Nanobody design against a DUF4280 domain-containing protein from Bacillales

Target sequence: MMLALLQVLAMGLFSPEYSYVVRGATLKCSQGTDPGILNLPWCHGVYSLDKPVMNVADHVPGVNIGCFGFCKAAGGDVCVPQTFSKWTDGKHDVLIDNEHALLSRSQLVCNRSGIITIEKDGQD

Starting nanobody, numbered sequentially like the target: QVQLQESGGGLVQAGGSLRLSCAASGSTSSIDDMGWYRQAPGKQREFVAISARSSEPYAGSVKGRFTISRDNAKNTVYLQMNSLEPEDTAVYYCNVDQGRDDYWGQGTQVTVSA

Computed backbone of the complex, before any changes:
């Protein structure tokens, strides 16, 4: 049972599962104490059901990316995201507002040594 | 390699409907997303809709009027276009994603007369 479950998860890696990410996605920072929420005040004009789809440019601190509680890499100080680069590994052939669509596989680097990942894509 | 065959375009009156089809052939294992883009004369190509594994993103301008669907047994994606308006006039392109490669059809003309 457990080995078969691990084999199913590994087989997903041969054709990596991914999903499009919408406003309200749940984020995790490797150095943060709390989850974050992906925000989008200005929609890009593409929707999954009624939820606006995000792109890799949606990484702006205080706009798209909020606080992850406290930061372990900063000695336990309050999280101040330093996310100045775009999300990685977006959908290369799908452009939303001239930027690659954001995918659940995408990662975002914080200059405080945190790696931000998408824990829930927001579509559920 | 993936080859795409588009069909279903044509001339239709405003308020009418069309159904576009795009059949993929060749090395079609591991096809991920299948979708539609359109380009009107003098405009940039714009996203219309995509059939992904767990979602179907739509451009806001077509949401509620257009429906994307997919028959994985035939490797075919469809675009049902209802309540057509003259601003829907464009060449519609099929796009298929396979890993990091993408393939485009040659396009099918849709013309909506007033």
């Amino acid at each position: 049972m457990m080995l078969a479950l691990l084999q199913v998860l590994a087989m997903g890696l041969f054709s990596p599962e991914y999903s499009y990410v919408v406003r309200g996605a749940t984020l995790k920072c490797s150095q943060g104490t709390d989850p974050g929420i992906l925000n989008l005040p200005w929609c890009h004009g593409v929707y999954s059901l009624d939820k606006p789809v995000m792109n890799v440019a949606d990484h702006v601190p205080g706009v798209n990316i909020g606080c992850f509680g406290f930061c372990k890499a900063a000695g336990g100080d309050v999280c101040v995201p330093q996310t100045f680069s775009k999300w990685t590994d977006g959908k290369h052939d799908v452009l939303i507002d001239n930027e690659h669509a954001l995918l659940s596989r995408s990662q975002l680097v914080c200059n405080r040594s945190g790696i931000i990942t998408i824990e829930k894509d927001g579509q559920d | 390699q993936v080859q795409l065959q588009e069909s279903g375009g044509g001339l239709v009156q405003a308020g009418g409907s069309l159904r576009l089809s795009c059949a993929a052939s060749g090395s079609t294992s591991s096809i991920d997303d299948m979708g539609w883009y359109r380009q009107a004369p003098g405009k940039q190509r714009e996203f219309v809709a995509i059939s992904a594994r767990s979602s179907e993103p739509y451009a806001g301008s077509v949401k509620g009027r257009f429906t994307i669907s997919r028959d994985n047994a035939k490797n075919t994606v469809y675009l049902q276009m209802n309540s057509l308006e003259p601003e829907d006039t464009a060449v519609y392109y099929c796009n298929v994603d396979q890993g990091r490669d993408d393939y485009w059809g040659q396009g099918t003309q849709v013309t909506v007369s007033a």

Every structure and effect described here came from computational prediction, and none was measured.

1. P57D with D97E scored far below the reference, at this point the starting nanobody. In CDR2, Pro57 had rested against target Tyr20. In CDR3, Asp97 had hydrogen-bonded to target Tyr18 and formed a salt bridge with Lys91. The variant had no reliable bound structure, so either a charge beside the aromatic ring or the longer acid could have been responsible.

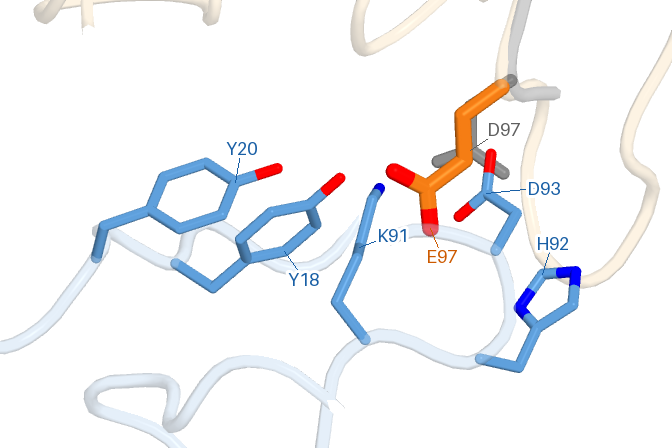
D97E overlaid on the reference pose near target Tyr18, Lys91 and Asp93, with the old side chain gray, the new one orange and target residues blue. Throughout, dashed lines are the polar contacts of just the one model drawn; a bond that most other predictions lack is treated as absent in the text.

2. P57R and R100L were predicted to destabilize the complex greatly. Arginine replaced the nonpolar proline beside target Tyr20, while leucine could not reproduce the salt bridge from CDR3 Arg100 to target Asp89. Both were plausible costs, but the nanobody could not be placed with confidence, and neither edit was tested alone.

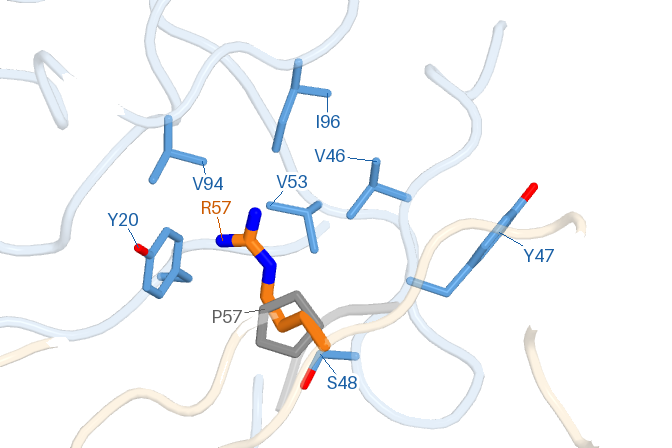
P57R overlaid on the reference pose, near target Tyr20, Val46 and Val53.

3. With S55K, P57A and Y58V, all in CDR2, predicted binding was much weaker. Ser55 had only grazed target Tyr20, Ser48 and Gln123, and Tyr58 had shared a backbone hydrogen bond with target Tyr47. Valine can make that bond too, so its chemistry alone did not explain the uncertain pose. Alanine may have offered Tyr20 less surface than proline.

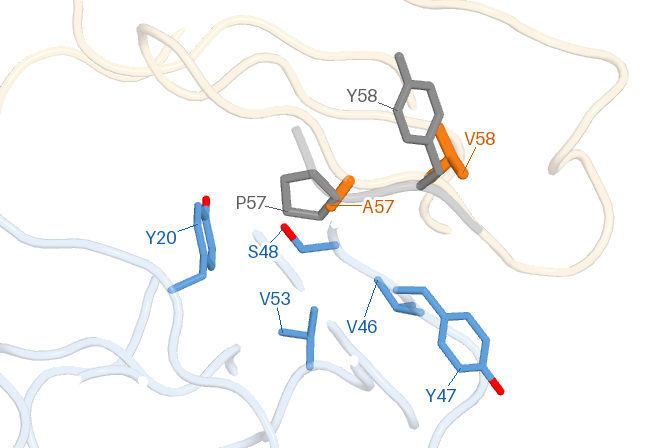
P57A and Y58V beside target Tyr20, Val46 and Tyr47.

4. The variant carrying D33G and S55T scored well below the reference. Asp33 in CDR1 had done two jobs, hydrogen-bonding to target Tyr20 and pairing with Lys91, and glycine has no side chain for either. That seemed a likelier cause than the extra methyl group at position 55, although no dependable pose emerged to confirm it.

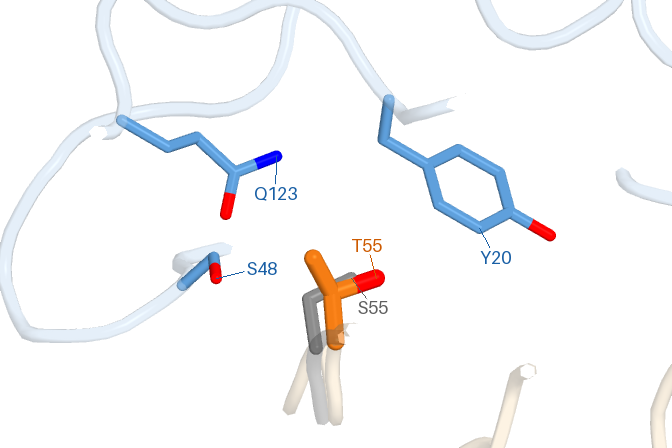
S55T near target Tyr20, Ser48 and Gln123.

5. Combining R53P and D101R made predicted binding far weaker. Both sites were peripheral: CDR2 Arg53 had brushed target Ser15 and Glu17, and CDR3 Asp101 had just reached His92. Such faint contacts did not account for the loss of a well-defined complex. Proline restricts the backbone and may have reshaped CDR2.

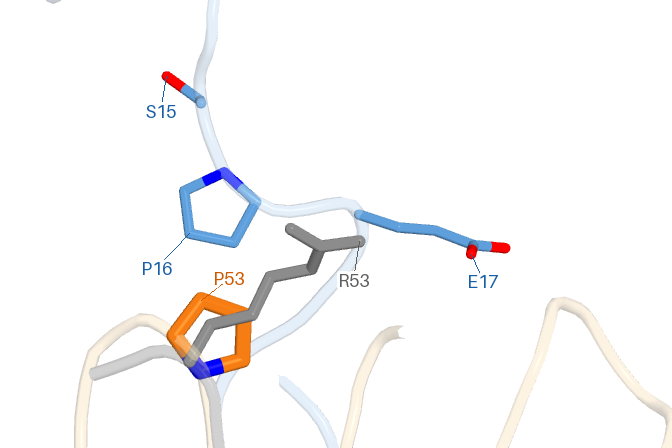
R53P next to target Ser15, Pro16 and Glu17.

6. A52V together with D101L was predicted to destabilize the complex severely. Ala52 in CDR2 had sat directly against target Tyr20, where a branched side chain may not have had room. The other edit removed a charge from the fringe near target His92. The binding mode became uncertain, leaving crowding as an inference.

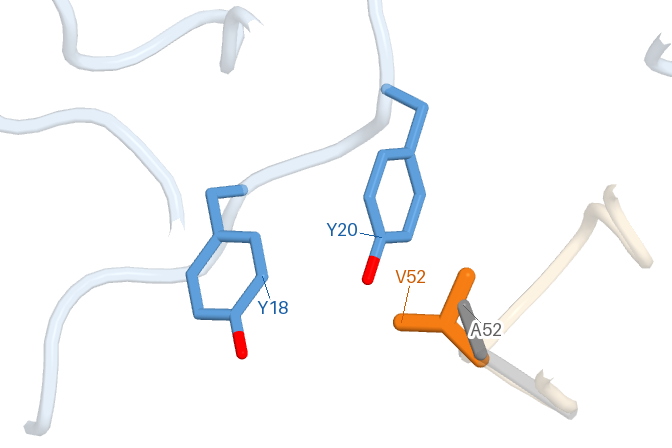
A52V beside target Tyr18 and Tyr20.

7. For D32M, R53L and S54Q, the result was much weaker predicted binding. Asp32 in CDR1 had lain at the edge of target Tyr18, Arg53 near Ser15 and Glu17, and Ser54 in CDR2 near Ser19. All these contacts were marginal, and they did not explain why the variant lacked a convincing pose.

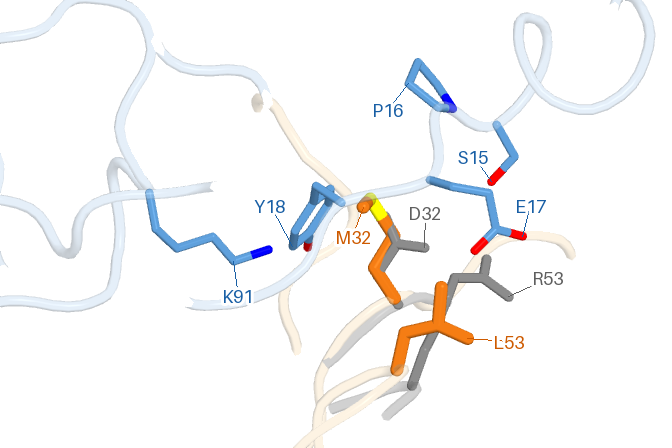
D32M and R53L overlaid on the reference pose, near target Ser15, Glu17 and Tyr18.

8. Y58F, D97L and D102G together scored far below the reference. Phenylalanine removed only a hydroxyl from a residue that bound through its backbone. The CDR3 edits were more drastic, removing the side chains that had bonded to target Tyr18 and Lys91 (Asp97) and to His92 (Asp102). Both acids had sat close to target Asp93, but any relief from that repulsion was not enough to give a credible complex.

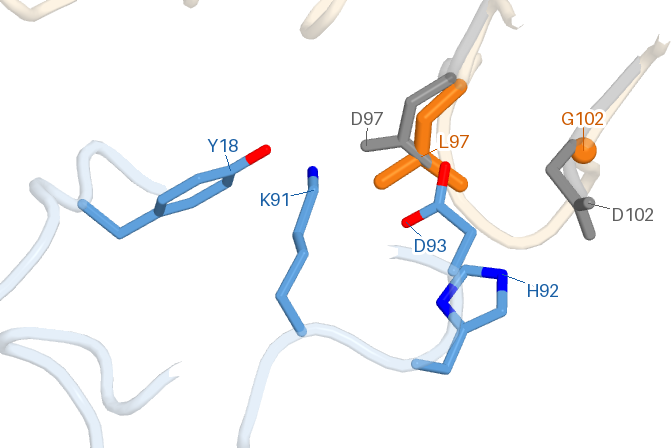
D97L and D102G overlaid on the reference pose, near target Lys91, His92 and Asp93.

9. Predicted binding fell steeply with D32F, A52L and Y58V. Position 32, which had made only glancing contact with target Tyr18, gained a ring, and the residue paired with Tyr47 became branched. No trustworthy pose resulted. As in variant 6, enlarging Ala52 may have crowded target Tyr20, though the other edits clouded the comparison.

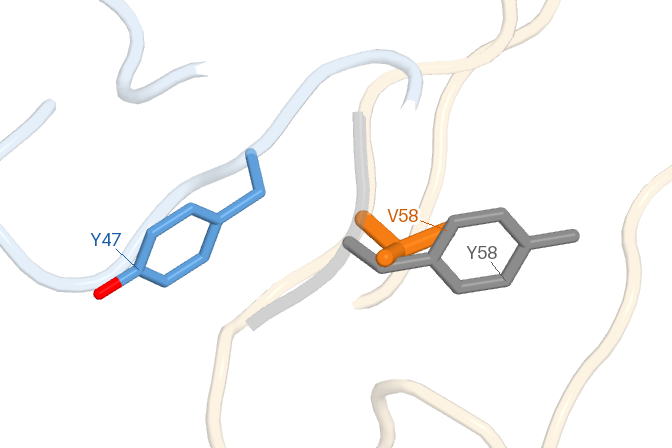
Y58V opposite target Tyr47.

10. S55G alone was predicted to destabilize the complex substantially. Serine had lightly touched target Tyr20, Ser48 and Gln123, whereas glycine kept no consistent contact, and the neighboring binder residue Ser54 settled against target Ser19. So small a change in contacts did not explain so large a drop. Glycine's flexibility may have loosened CDR2 in this particular sequence.

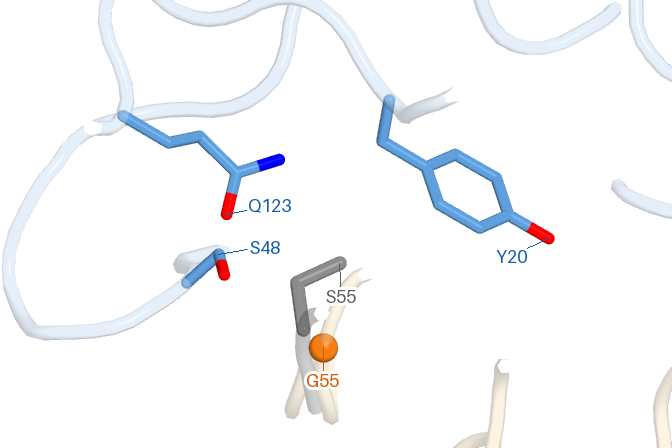
S55G near target Tyr20, Ser48 and Gln123.

11. A59Y, D97L and R100G gave a variant that scored far below the reference. A large ring replaced CDR2 Ala59, which had skimmed target Gly45 and Val46. CDR3 also lost the charges behind both its salt bridges, Asp97 to target Lys91 and Arg100 to target Asp89. That could have left the loop poorly anchored, consistent with the unresolved pose.

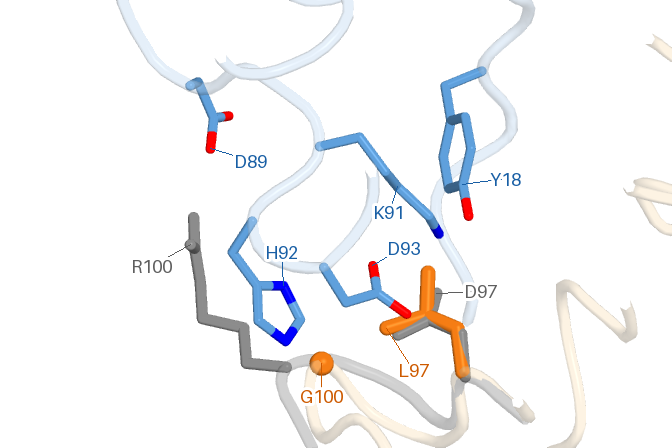
D97L and R100G overlaid on the reference pose, near target Asp89, Lys91 and Asp93.

12. Predicted binding was far weaker after R53G, S55F and P57K. These CDR2 edits removed the side chain near target Glu17, added bulk near Ser48 and Gln123, and put a charge where proline had met Tyr20. The variant could not be docked reliably. Aspartate, arginine and lysine at position 57 had now all accompanied large losses, hinting that this spot disfavored charge.

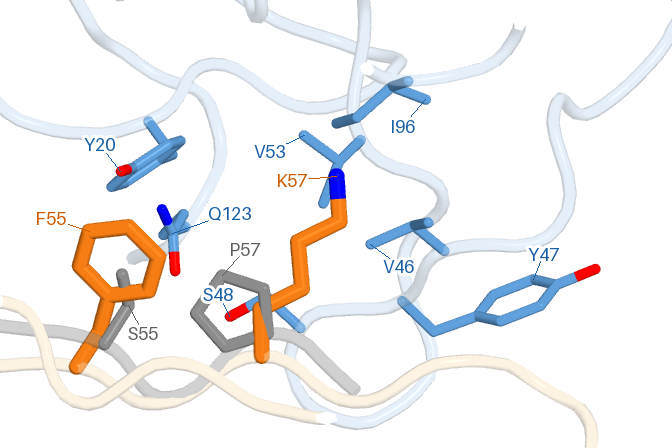
P57K and S55F overlaid on the reference pose, near target Tyr20, Ser48 and Gln123.

13. I50K plus S55E was predicted to destabilize the complex heavily. Ile50 in CDR2 had been just within reach of target Tyr20 and Val94, a largely nonpolar setting where burying lysine would probably be costly. Glu55 added an acid near target Ser48 and Gln123. With the pose in doubt, the two effects could not be separated.

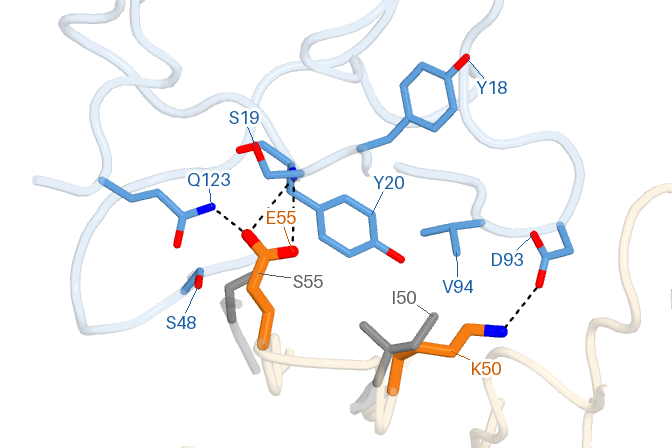
S55E and I50K with target Tyr20, Ser48, Val94 and Gln123.

14. D32Q with Y58D scored far below the reference. The first edit neutralized a residue at the margin of target Tyr18. The second put an acid at the backbone pairing with target Tyr47. Aspartate is less suited to an extended backbone than tyrosine and might have disturbed that pairing, but no reliable structure showed this.

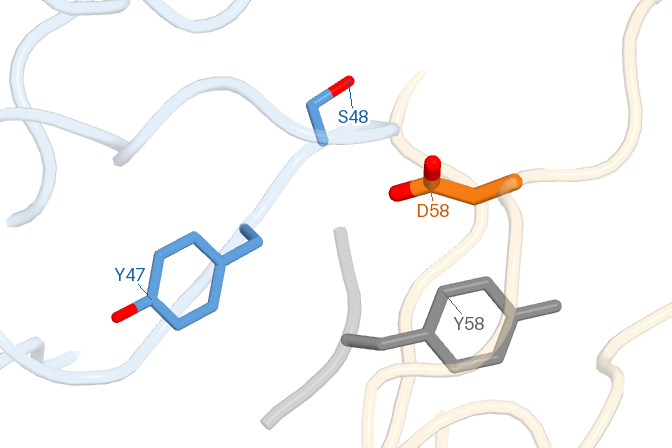
Y58D overlaid on the reference pose, opposite target Tyr47 and Ser48.

15. The single edit D102F left predicted binding much weaker. Asp102 had hydrogen-bonded to target His92 and pressed against Asp93 despite their like charges. Phenylalanine removed both the repulsion and the hydrogen-bonding group, and the complex was no longer well defined. The rigid ring may have been too bulky, or the His92 bond may have mattered in this design.

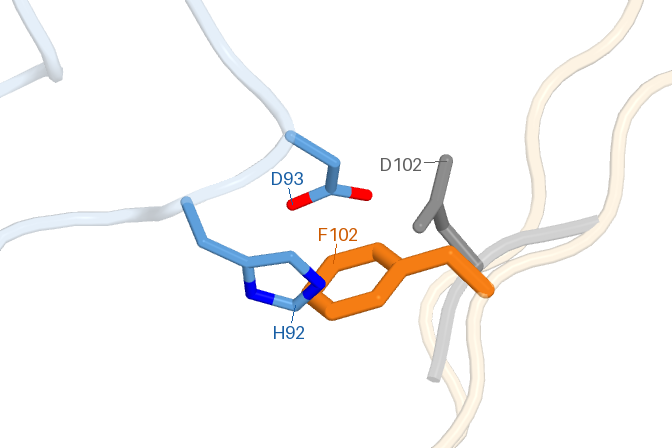
D102F overlaid on the reference pose, beside target His92 and Asp93.

16. Y58D paired with D102E was predicted to destabilize the complex by a wide margin. Glutamate kept the negative charge near target Asp93, and its extra length may have spoiled the His92 hydrogen bond. Again there was no secure pose, and because Y58D, opposite target Tyr47, was also in variant 14, the loss could not be pinned on Glu102.

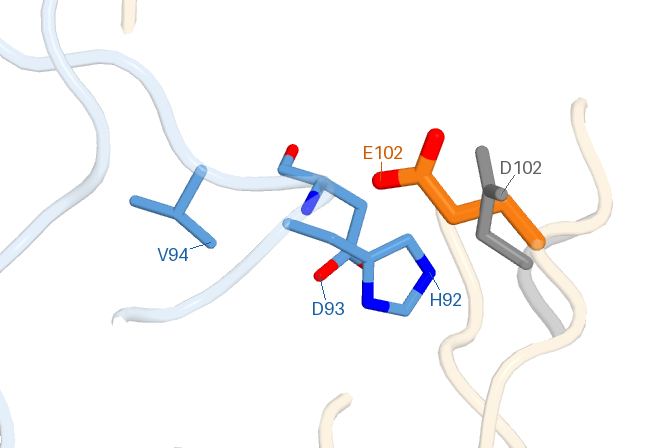
D102E overlaid on the reference pose, near target His92, Asp93 and Val94.

17. I50L with E56R scored above the reference. Leucine packed against target Tyr20 and Val94, which isoleucine had scarcely reached, while CDR2 position 56 stayed on the outskirts of Tyr47 and Ser48. Binder Asp32 gained a hydrogen bond to target Tyr18, and framework Tyr37 gained one to the Leu95 backbone, though framework Lys63 lost its packing on Tyr47. Leucine's different branching plausibly fit the nonpolar patch better, but the charge reversal could also have contributed. Both edits were carried forward in the new reference.

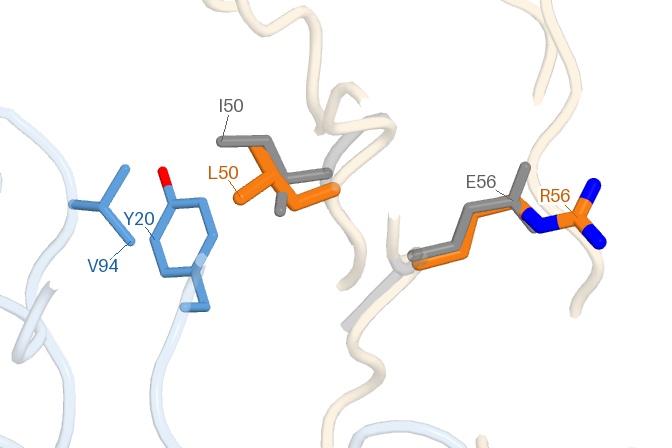
I50L and E56R, with target Tyr20 and Val94.

18. P57L was predicted to stabilize the complex relative to that updated reference. There, Pro57 had rested on target Val53, whereas leucine lay against Tyr20 and Ser48. Binder Lys63 regained Tyr47, while the Asp32–Tyr18, Tyr37–Leu95 and Leu50–Val94 contacts (binder residue first) disappeared. As the only edit, P57L earned the credit, probably because a larger nonpolar side chain covered Tyr20 well, which also fit the earlier losses with alanine and charged residues. This variant became the reference.

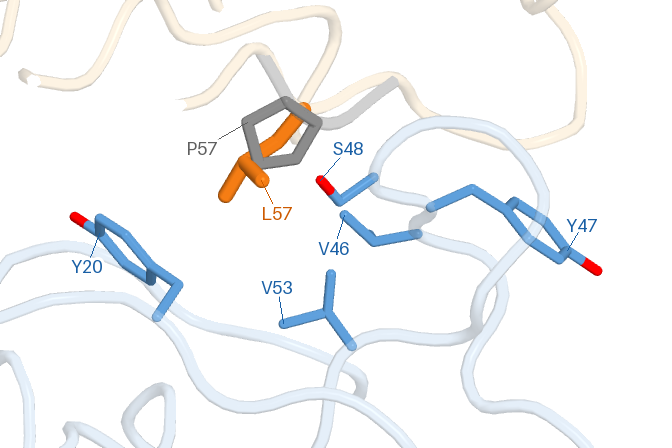
P57L among target Tyr20, Ser48 and Val53.

19. With S54K, S55G and D102L added, predicted binding was stronger than for the reference. Ser54 had only brushed target Ser19, but lysine packed against Ser19 and Asp121 and formed salt bridges with Asp121 and Asp124. Gly55 retained just a faint contact with Gln123. Asp102 no longer bonded to target His92 in the reference, and leucine kept its packing on Asp93 without the repulsion. Binder Asp33 recovered its salt bridge to Lys91, while Tyr37 lost its hydrogen bond to the Asp93 backbone. Better charge matching was the likely explanation, though no edit was isolated in this background. All three were kept, including S55G, which had been costly alone in the starting nanobody.

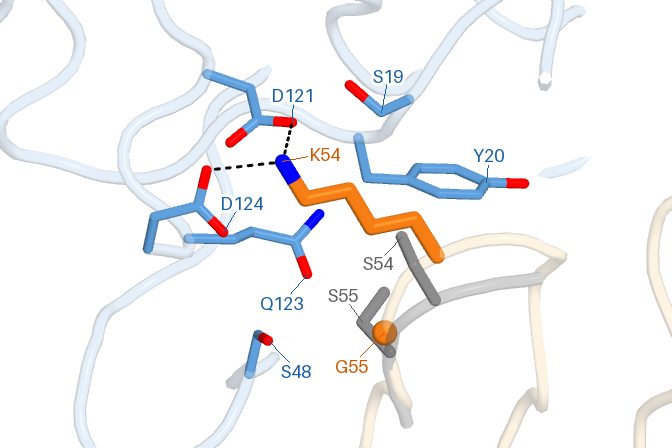
S54K and S55G near target Ser19, Asp121, Gln123 and Asp124.

Variant 19 was the best overall, carrying I50L, S54K, S55G, E56R, P57L and D102L. It scored far above the start and had a confidently predicted interface.

Final sequence: QVQLQESGGGLVQAGGSLRLSCAASGSTSSIDDMGWYRQAPGKQREFVALSARKGRLYAGSVKGRFTISRDNAKNTVYLQMNSLEPEDTAVYYCNVDQGRDLYWGQGTQVTVSA

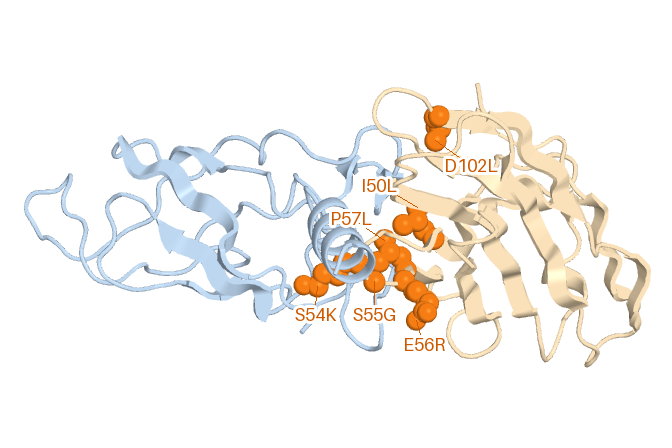
The final complex, with the target pale blue, the binder pale orange and side chains that differ from the start as orange spheres.

Against this mostly loop-built site, the predictions favored nonpolar packing around target Tyr20, with leucines at binder positions 50 and 57 and a small alanine at 52. Binder Asp33 hydrogen-bonded to the same tyrosine. Next to this cluster, Tyr58 and framework Gly60 paired with the backbone of target Tyr47 and Gly45, while framework Phe47 covered Val46 and Arg53 rested on Pro16.

Around that core, the predictions favored complementary charges: binder Asp33 and Asp97 for target Lys91, Lys54 for Asp121 and Asp124, and Lys63 for Asp50. A neutral, medium-sized side chain at position 102 appeared to suit target Asp93.

The predictions argued against charge at binder positions 50 and 57, bulk at 52, phenylalanine at 102, and replacing Asp33, Tyr58 or Asp97. Most of those warnings came from combined edits, so they remain tentative, and S55G showed that an edit that was costly alone could still belong to a higher-scoring design once the surrounding sequence had changed.